Designing a minibinder against a mycobacterial amidase

A methionine sits in a loop of the target, an amidase from Mycobacterium, with a histidine, a proline and an isoleucine just before it in the chain and a phenylalanine and a glutamate nearby. A 63-residue minibinder is modelled against this patch. Nothing here is tested at the bench: the structures and all changes in binding are computed.

Target sequence: MLRRCLAIVPAAGVLALAGCSQPRPVANTAAPTTEVSITAPAAPVRGNEVTIDGFAFQPASLTVTAGTTVTWTNRDEEPHTVAASDGSFHSPGMGTGATFTHTFAAAGTFDYVCSIHPMMRGTVVVTG

Starting binder: SYDFRPEFSKREVAEIFKDDPEAREYFLDFLEKGGTSEEFKKLPRRVQRAVLEEMRERYRRRQ

Predicted structure:
């Protein structure tokens, strides 16, 4: 069976034409401009992000303070999950590019695995 | 590094690769050399696919 990489990229062709001007109907504080997506593969995740790449959670041990929301992003073509060993969180299957988030409300050490590939392990250490 | 060794007994490897003894030898050698995810990526792609398909099938049976 021949595999073709048919990447039909969604076109972003939305153009808002302002026939007229901008009266000041809104504060001119546009939403805070935001995060700059640093996509360089070497860039470390910030202290609340975990990348799944190469059958690995990166970083394998992440330390955050209580109240932090952690985001996992799968960059492998193989699907993965994020499943706490104590059962406190479990992602659905995560295909390439999928994200999963969990907010850690209480201090503790939270080991997790990919439930498809249980040799893949990670830890979130939550400090109070 | 991540360790594939606990996931597969010799009997399971023989069953996964019952029709492909060359792939079986590649995977057994990989397991003897430590079975890490870094080394897994160096296996022939047909070996990688067979192993990953088996792991996905195990997961689906547990659903």
């Amino acid at each position: 069976m021949l595999r073709r990489c048919l990447a039909i990229v969604p076109a972003a062709g939305v153009l808002a034409l302002a026939g007229c001007s901008q009266p000041r109907p809104v504060a001119n504080t546009a939403a805070p401009t935001t995060e700059v997506s640093i996509t360089a593969p070497a860039a470390p995740v910030r202290g609340n992000e975990v990348t799944i790449d190469g059958f690995a959670f990166q970083p394998a041990s992440l330390t955050v303070t209580a109240g932090t929301t952690v985001t996992w992003t799968n960059r492998d073509e193989e699907p993965h999950t994020v499943a706490a060993s104590d059962g406190s969180f479990h992602s659905p299957g995560m295909g390439t590019g999928a994200t999963f988030t969990h907010t850690f409300a209480a201090a503790g050490t939270f080991d997790y695995v990919c439930s498809i590939h249980p040799m893949m392990r990670g830890t979130v250490v939550v400090t109070g | 590094s991540y360790d594939f060794r606990p996931e597969f007994s010799k009997r399971e490897v023989a069953e996964i690769f019952k029709d492909d003894p060359e792939a079986r030898e590649y995977f057994l050698d990989f397991l003897e050399k430590g079975g890490t995810s870094e080394e897994f990526k160096k296996l022939p792609r047909r070996v990688q696919r067979a192993v990953l398909e088996e792991m996905r099938e195990r997961y689906r049976r547990r659903q």

The binder's opening loop lays Y2 and F4 against target M119. Its fourth helix presents L52, M55, R56, Y59 and R62 to the target's F55, E78 and the loop from S115 to M119. Every substitution below is made in the binder, on the incumbent, meaning the best design so far.

Design 1. L52 rests against target F55 and E78, and Y59 against target S115 and I116. What do L52M and Y59M do? Prediction: the design scores below the incumbent and cannot be placed reliably on the target. Flexible methionines may fill these spots less well than a branched chain and a ring.

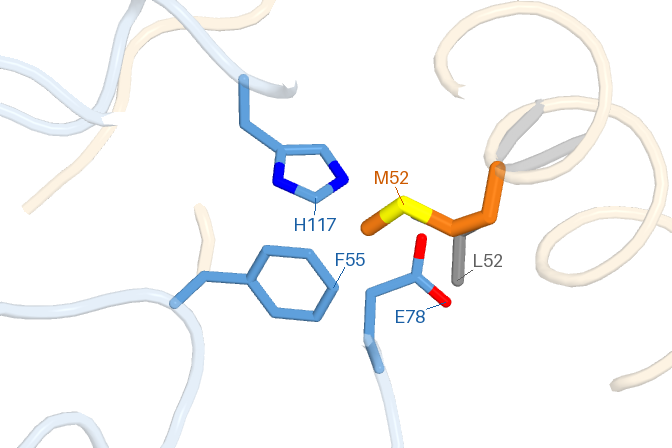
L52M, overlaid on the earlier pose near target F55, E78 and H117, with the old side chain gray, the new one orange and target residues blue. In every panel, a dashed line is a polar contact in that particular model; the text goes by what most predictions agree on, which may be fewer bonds.

Design 2. F4 lies on target M119, and M55 on target H117 and M119. How do F4Y and M55E fare? Prediction: they come out far behind, with no dependable binding position. Both add polarity around the target's methionine, where burying a charge could be especially costly.

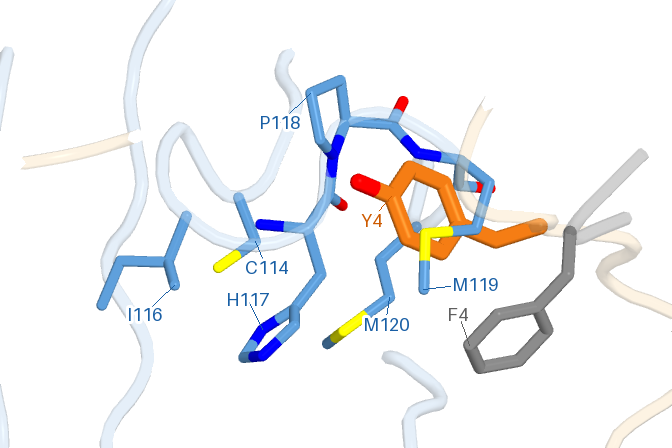
F4Y, overlaid on the earlier pose near target H117, P118 and M119.

Design 3. P6 has no lasting contact, M55 meets target H117 and M119, and Y59 meets target S115 and I116. What follows from P6K, M55L and Y59R? Prediction: this is a far poorer binder, and its placement is uncertain. A looser loop, a reshaped side chain or a lost ring could each be responsible.

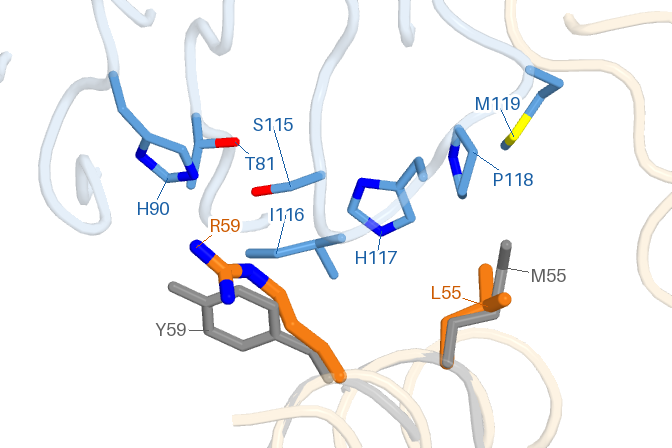
Y59R and M55L, overlaid on the earlier pose near target S115, I116, H117 and M119.

Design 4. D3 grazes target M119, while L52 and Y59 hold their starting contacts. Do D3S, L52F and Y59F help? Prediction: the design falls behind, without a trustworthy pose. Phenylalanine may crowd position 52 or miss the hydroxyl at 59; the effects cannot be separated.

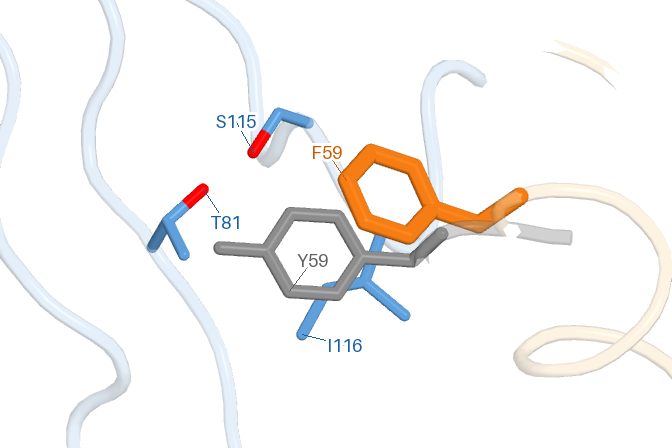
Y59F beside target T81, S115 and I116.

Design 5. D3 and F4 adjoin target M119, while F40 in the third helix has no regular target partner. What about D3T, F4Y and F40H? Prediction: they score far below the incumbent, and the model settles on no pose. F4Y recurs from design 2, though histidine at 40 might also weaken the binder's fold.

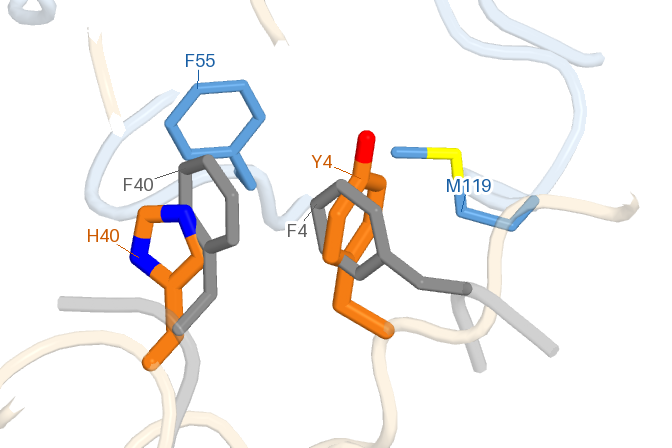
F4Y and F40H, overlaid on the earlier pose near target F55 and M119.

Design 6. Y2 touches target F55, A56 and M119, and F4 shares that methionine. Where do Y2Q and F4L lead? Prediction: the pair ends up far behind, with its docking unresolved. Removing both rings probably leaves too little nonpolar surface against target M119.

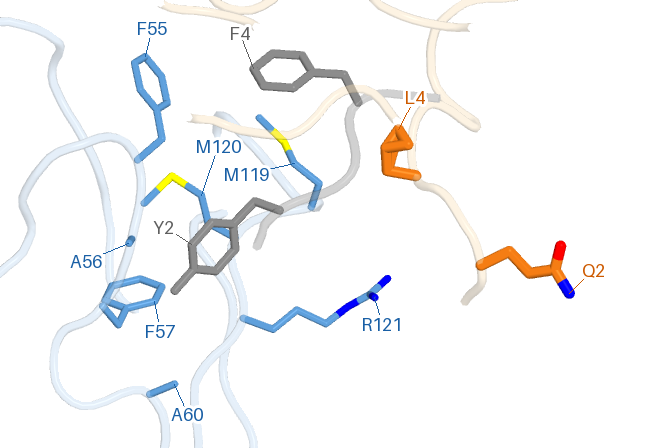
Y2Q and F4L, overlaid on the earlier pose near target F55, A56 and M119.

Design 7. Y2 has those same partners, and S37 in the third helix brushes target G54 and F55. What do Y2L and S37V bring? Prediction: this is a far better binder and becomes the incumbent. L2 meets target M120, and V37 settles against target F55. Valine plausibly suits that ring better than polar serine, though neither substitution is tried alone.

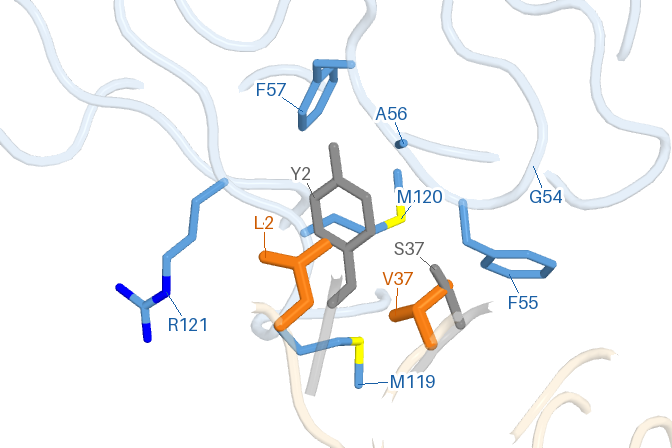
Y2L and S37V with target G54, F55, M119 and M120.

Design 8. L2 now touches target M120, E7 touches target P118, and T36 holds no contact. How do L2Y, E7Y and T36A compare? Prediction: they score far below the incumbent, with no reliable pose to explain why. Threonine just before a helix can cap it, so losing T36 might matter.

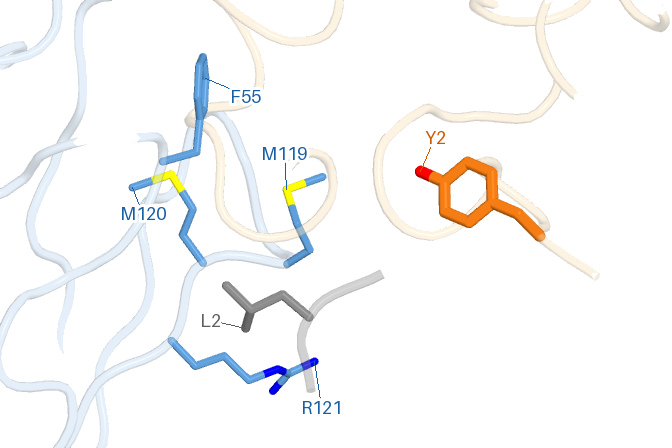
L2Y, overlaid on the earlier pose near target F55, M119, M120 and R121.

Design 9. L2 meets target M120, E38 lacks a stable partner, and L52 meets target F55 and E78. What happens with L2Y, E38K and L52I? Prediction: the design lands far behind and cannot be docked with confidence. Isoleucine branches close to the backbone and may fit this helix poorly, but the other changes cloud that reading.

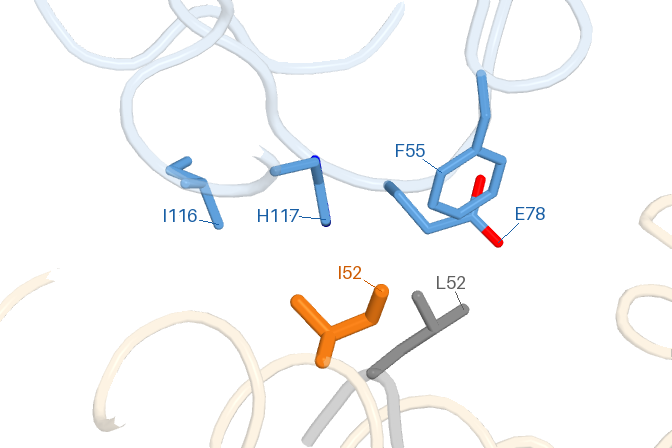
L52I beside target F55, E78 and H117.

Design 10. F4 covers target M119, while R56 lies along target E78 and P79 and forms a salt bridge with the glutamate. What is the effect of F4Y and R56V? Prediction: the result is a far poorer binder. The pose shifts, Y4 loses its hold, and V56 keeps only target P79. Binder R49 takes over the salt bridge, but L52 leaves target E78, and E7 and Y59 also lose contacts. A replacement bridge apparently cannot make up for the rest.

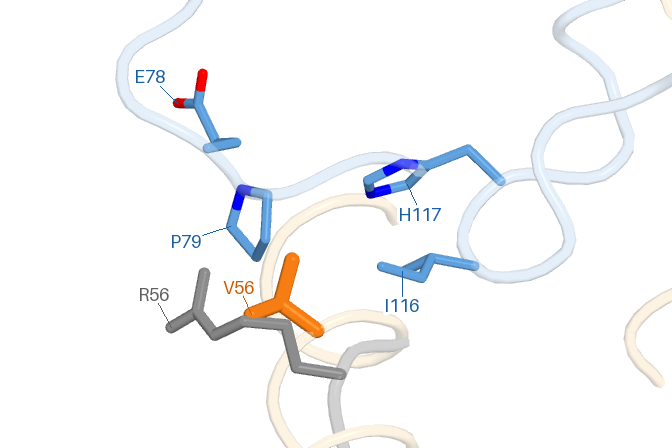
R56V beside target E78 and P79.

Design 11. D3 skims target M119, and Y59 rests on target T81, S115 and I116. What comes of D3N and Y59W? Prediction: the design comes out ahead, and both substitutions are carried forward. N3 remains marginal, whereas W59 keeps the tyrosine's partners, reaches target G93 and hydrogen-bonds to target S115. The broader ring, with its NH donor, is the likelier contributor.

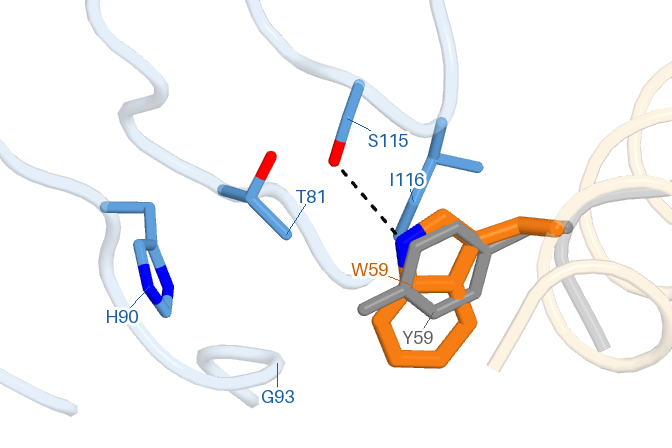
Y59W with target T81, G93, S115 and I116.

Design 12. L2 now only grazes target M119, M120 and R121, E7 touches target P118, and R24 has no lasting contact. Do L2Y, E7Y and R24Q change things? Prediction: the design is about level with the incumbent, which stays. Y2 leans on target R121, Y7 spans target P118 and M119, and Q24 remains uninvolved. Added contact does not guarantee a gain.

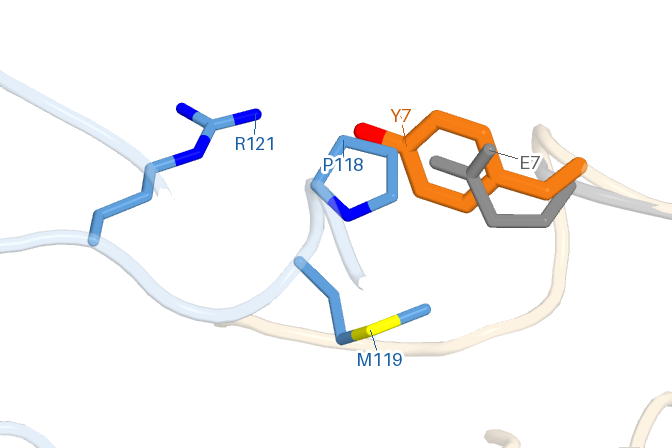
E7Y with target P118, M119 and R121.

Design 13. R56 pairs with target E78, and R62 hydrogen-bonds to the backbone of target S115. How do R56E and R62V do? Prediction: they score below the incumbent. E56 retains only target P79, and V62 loses contact. Both polar links are gone, and the new glutamate may repel target E78.

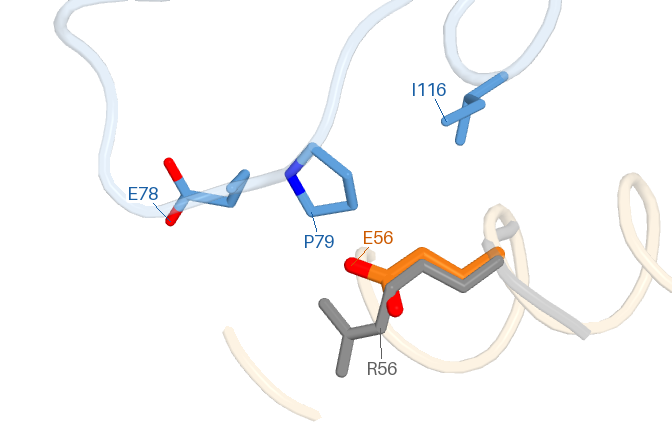
R56E beside target E78 and P79.

Design 14. L2 lightly touches target M119, M120 and R121, E7 meets target P118, and Y26 in the second helix has no regular target partner. What do L2Y, E7Y and Y26E yield? Prediction: this scores above the incumbent and replaces it. Y2 nestles among target A56, M119, M120 and R121, hydrogen-bonding to the arginine's backbone, while Y7 covers target P118 and M119. Design 12 has the same tyrosines, so the difference traces to positions 24 and 26. Neither holds a target contact, suggesting an indirect effect.

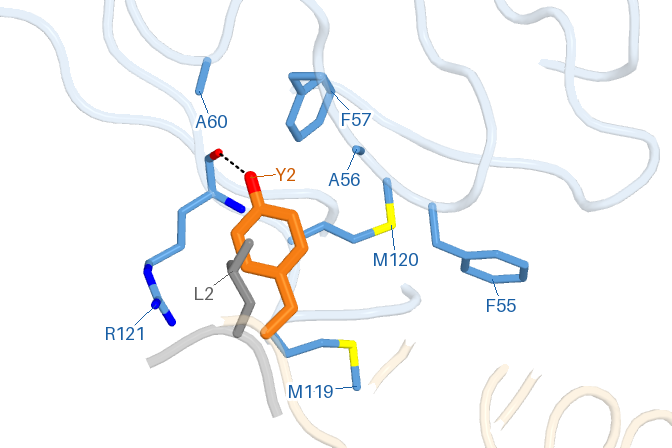
L2Y with target A56, M119, M120 and R121.

Design 15. V37 now brushes target G54, F55 and M119, and M55 lies against target H117 and M119. What do V37T and M55A do? Prediction: the design comes out far behind. T37 does meet target F55, but A55 merely skims target I116 and H117, and binder R56 loses its close fit against target E78. Alanine probably leaves a gap at the centre of the interface.

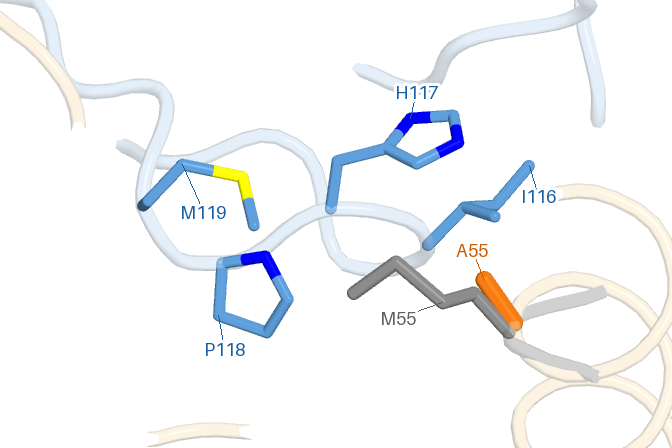
M55A beside target I116, H117 and M119.

Design 16. Y7 covers target P118 and M119, and W59 spans target T81, G93, S115 and I116. What if Y7E and W59Y restore the starting residues? Prediction: the result is a poorer binder. E7 makes only glancing contact, and Y59 gives up target T81, G93 and the hydrogen bond, although Y2 gains target F55. The larger rings seem useful, at least as a pair.

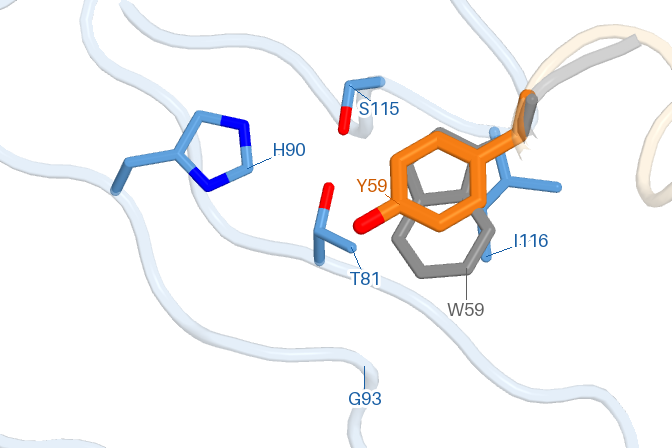
W59Y with target T81, G93, S115 and I116.

Design 17. Y7, M55 and W59 together line the target loop from S115 to M119. How do Y7I, M55L and W59V perform? Prediction: they score far below the incumbent, with no convincing pose. All remain nonpolar, which suggests that size and shape matter as well as hydrophobicity.

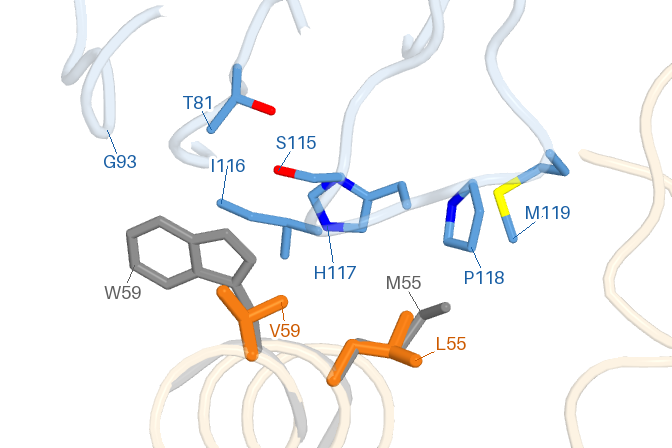
W59V and M55L, overlaid on the earlier pose near target T81, S115, I116, H117 and M119.

Design 18. Y2 lies among target A56, M119, M120 and R121, and M55 bridges target H117 and M119. Where do Y2W and M55L leave the design? Prediction: it comes out behind. W2 touches target F55, M119 and M120 but loses the backbone hydrogen bond, although Y7 gains a bond to target R121. L55 keeps only target H117, perhaps lacking methionine's reach.

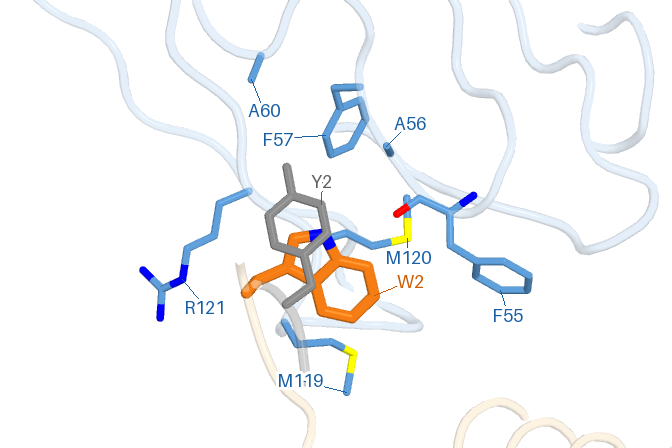
Y2W with target F55, M119, M120 and R121.

Design 19. L52 sits against target F55 and E78, and R62 bonds to the backbone of target S115. What follows from L52P and R62F? Prediction: this is a far poorer binder whose position is unresolved. Proline probably disrupts the fourth helix, and phenylalanine cannot donate arginine's hydrogen bond.

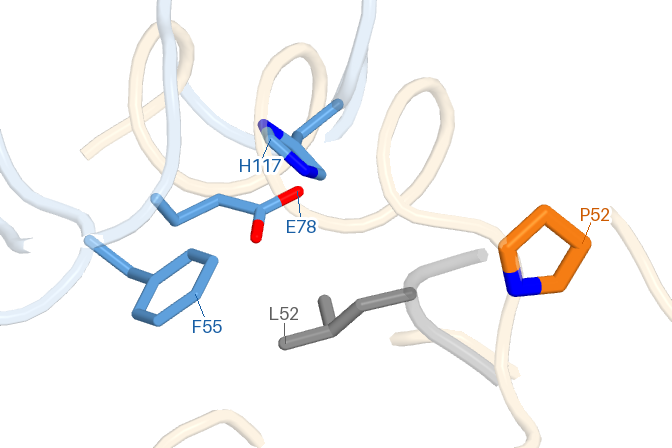
L52P, overlaid on the earlier pose near target F55, E78 and H117.

Design 14 is the best overall, a far better predicted binder than the start, with a confidently modelled interface. It carries D3N, E7Y, Y26E, S37V and Y59W, with tyrosine back at position 2.

Final binder: SYNFRPYFSKREVAEIFKDDPEAREEFLDFLEKGGTVEEFKKLPRRVQRAVLEEMRERWRRRQ

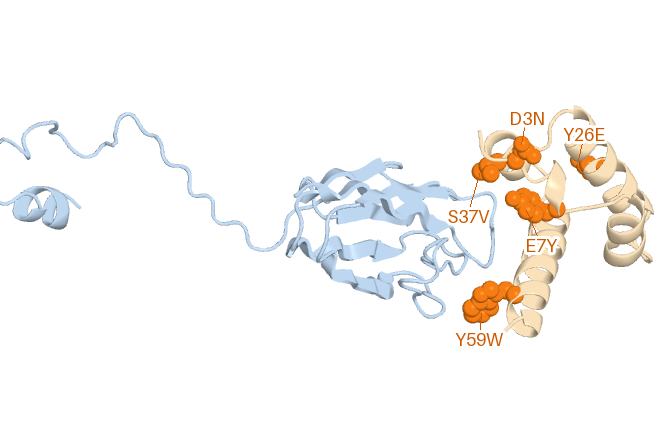
The final complex, with the target pale blue, the binder pale orange and side chains that differ from the start as orange spheres.

The predictions favor surrounding target M119 with aromatic and nonpolar side chains: binder Y2, F4, Y7 and the long, flexible M55. Tyrosine at 2 can also bond to the backbone of target R121, though leucine serves there in earlier incumbents. Near target F55, they favor leucine at 52 and, less certainly, valine at 37. Tryptophan at 59 suits the surface from target T81 to I116, while arginines at 56 and 62 engage target E78 and the S115 backbone.

Since substitutions always come in groups, the cautions are inferences. The predictions argue against tyrosine at 4, a shortened, branched or charged residue at 55, losing the ring at 59, replacing either arginine, and exchanging L52, especially for proline.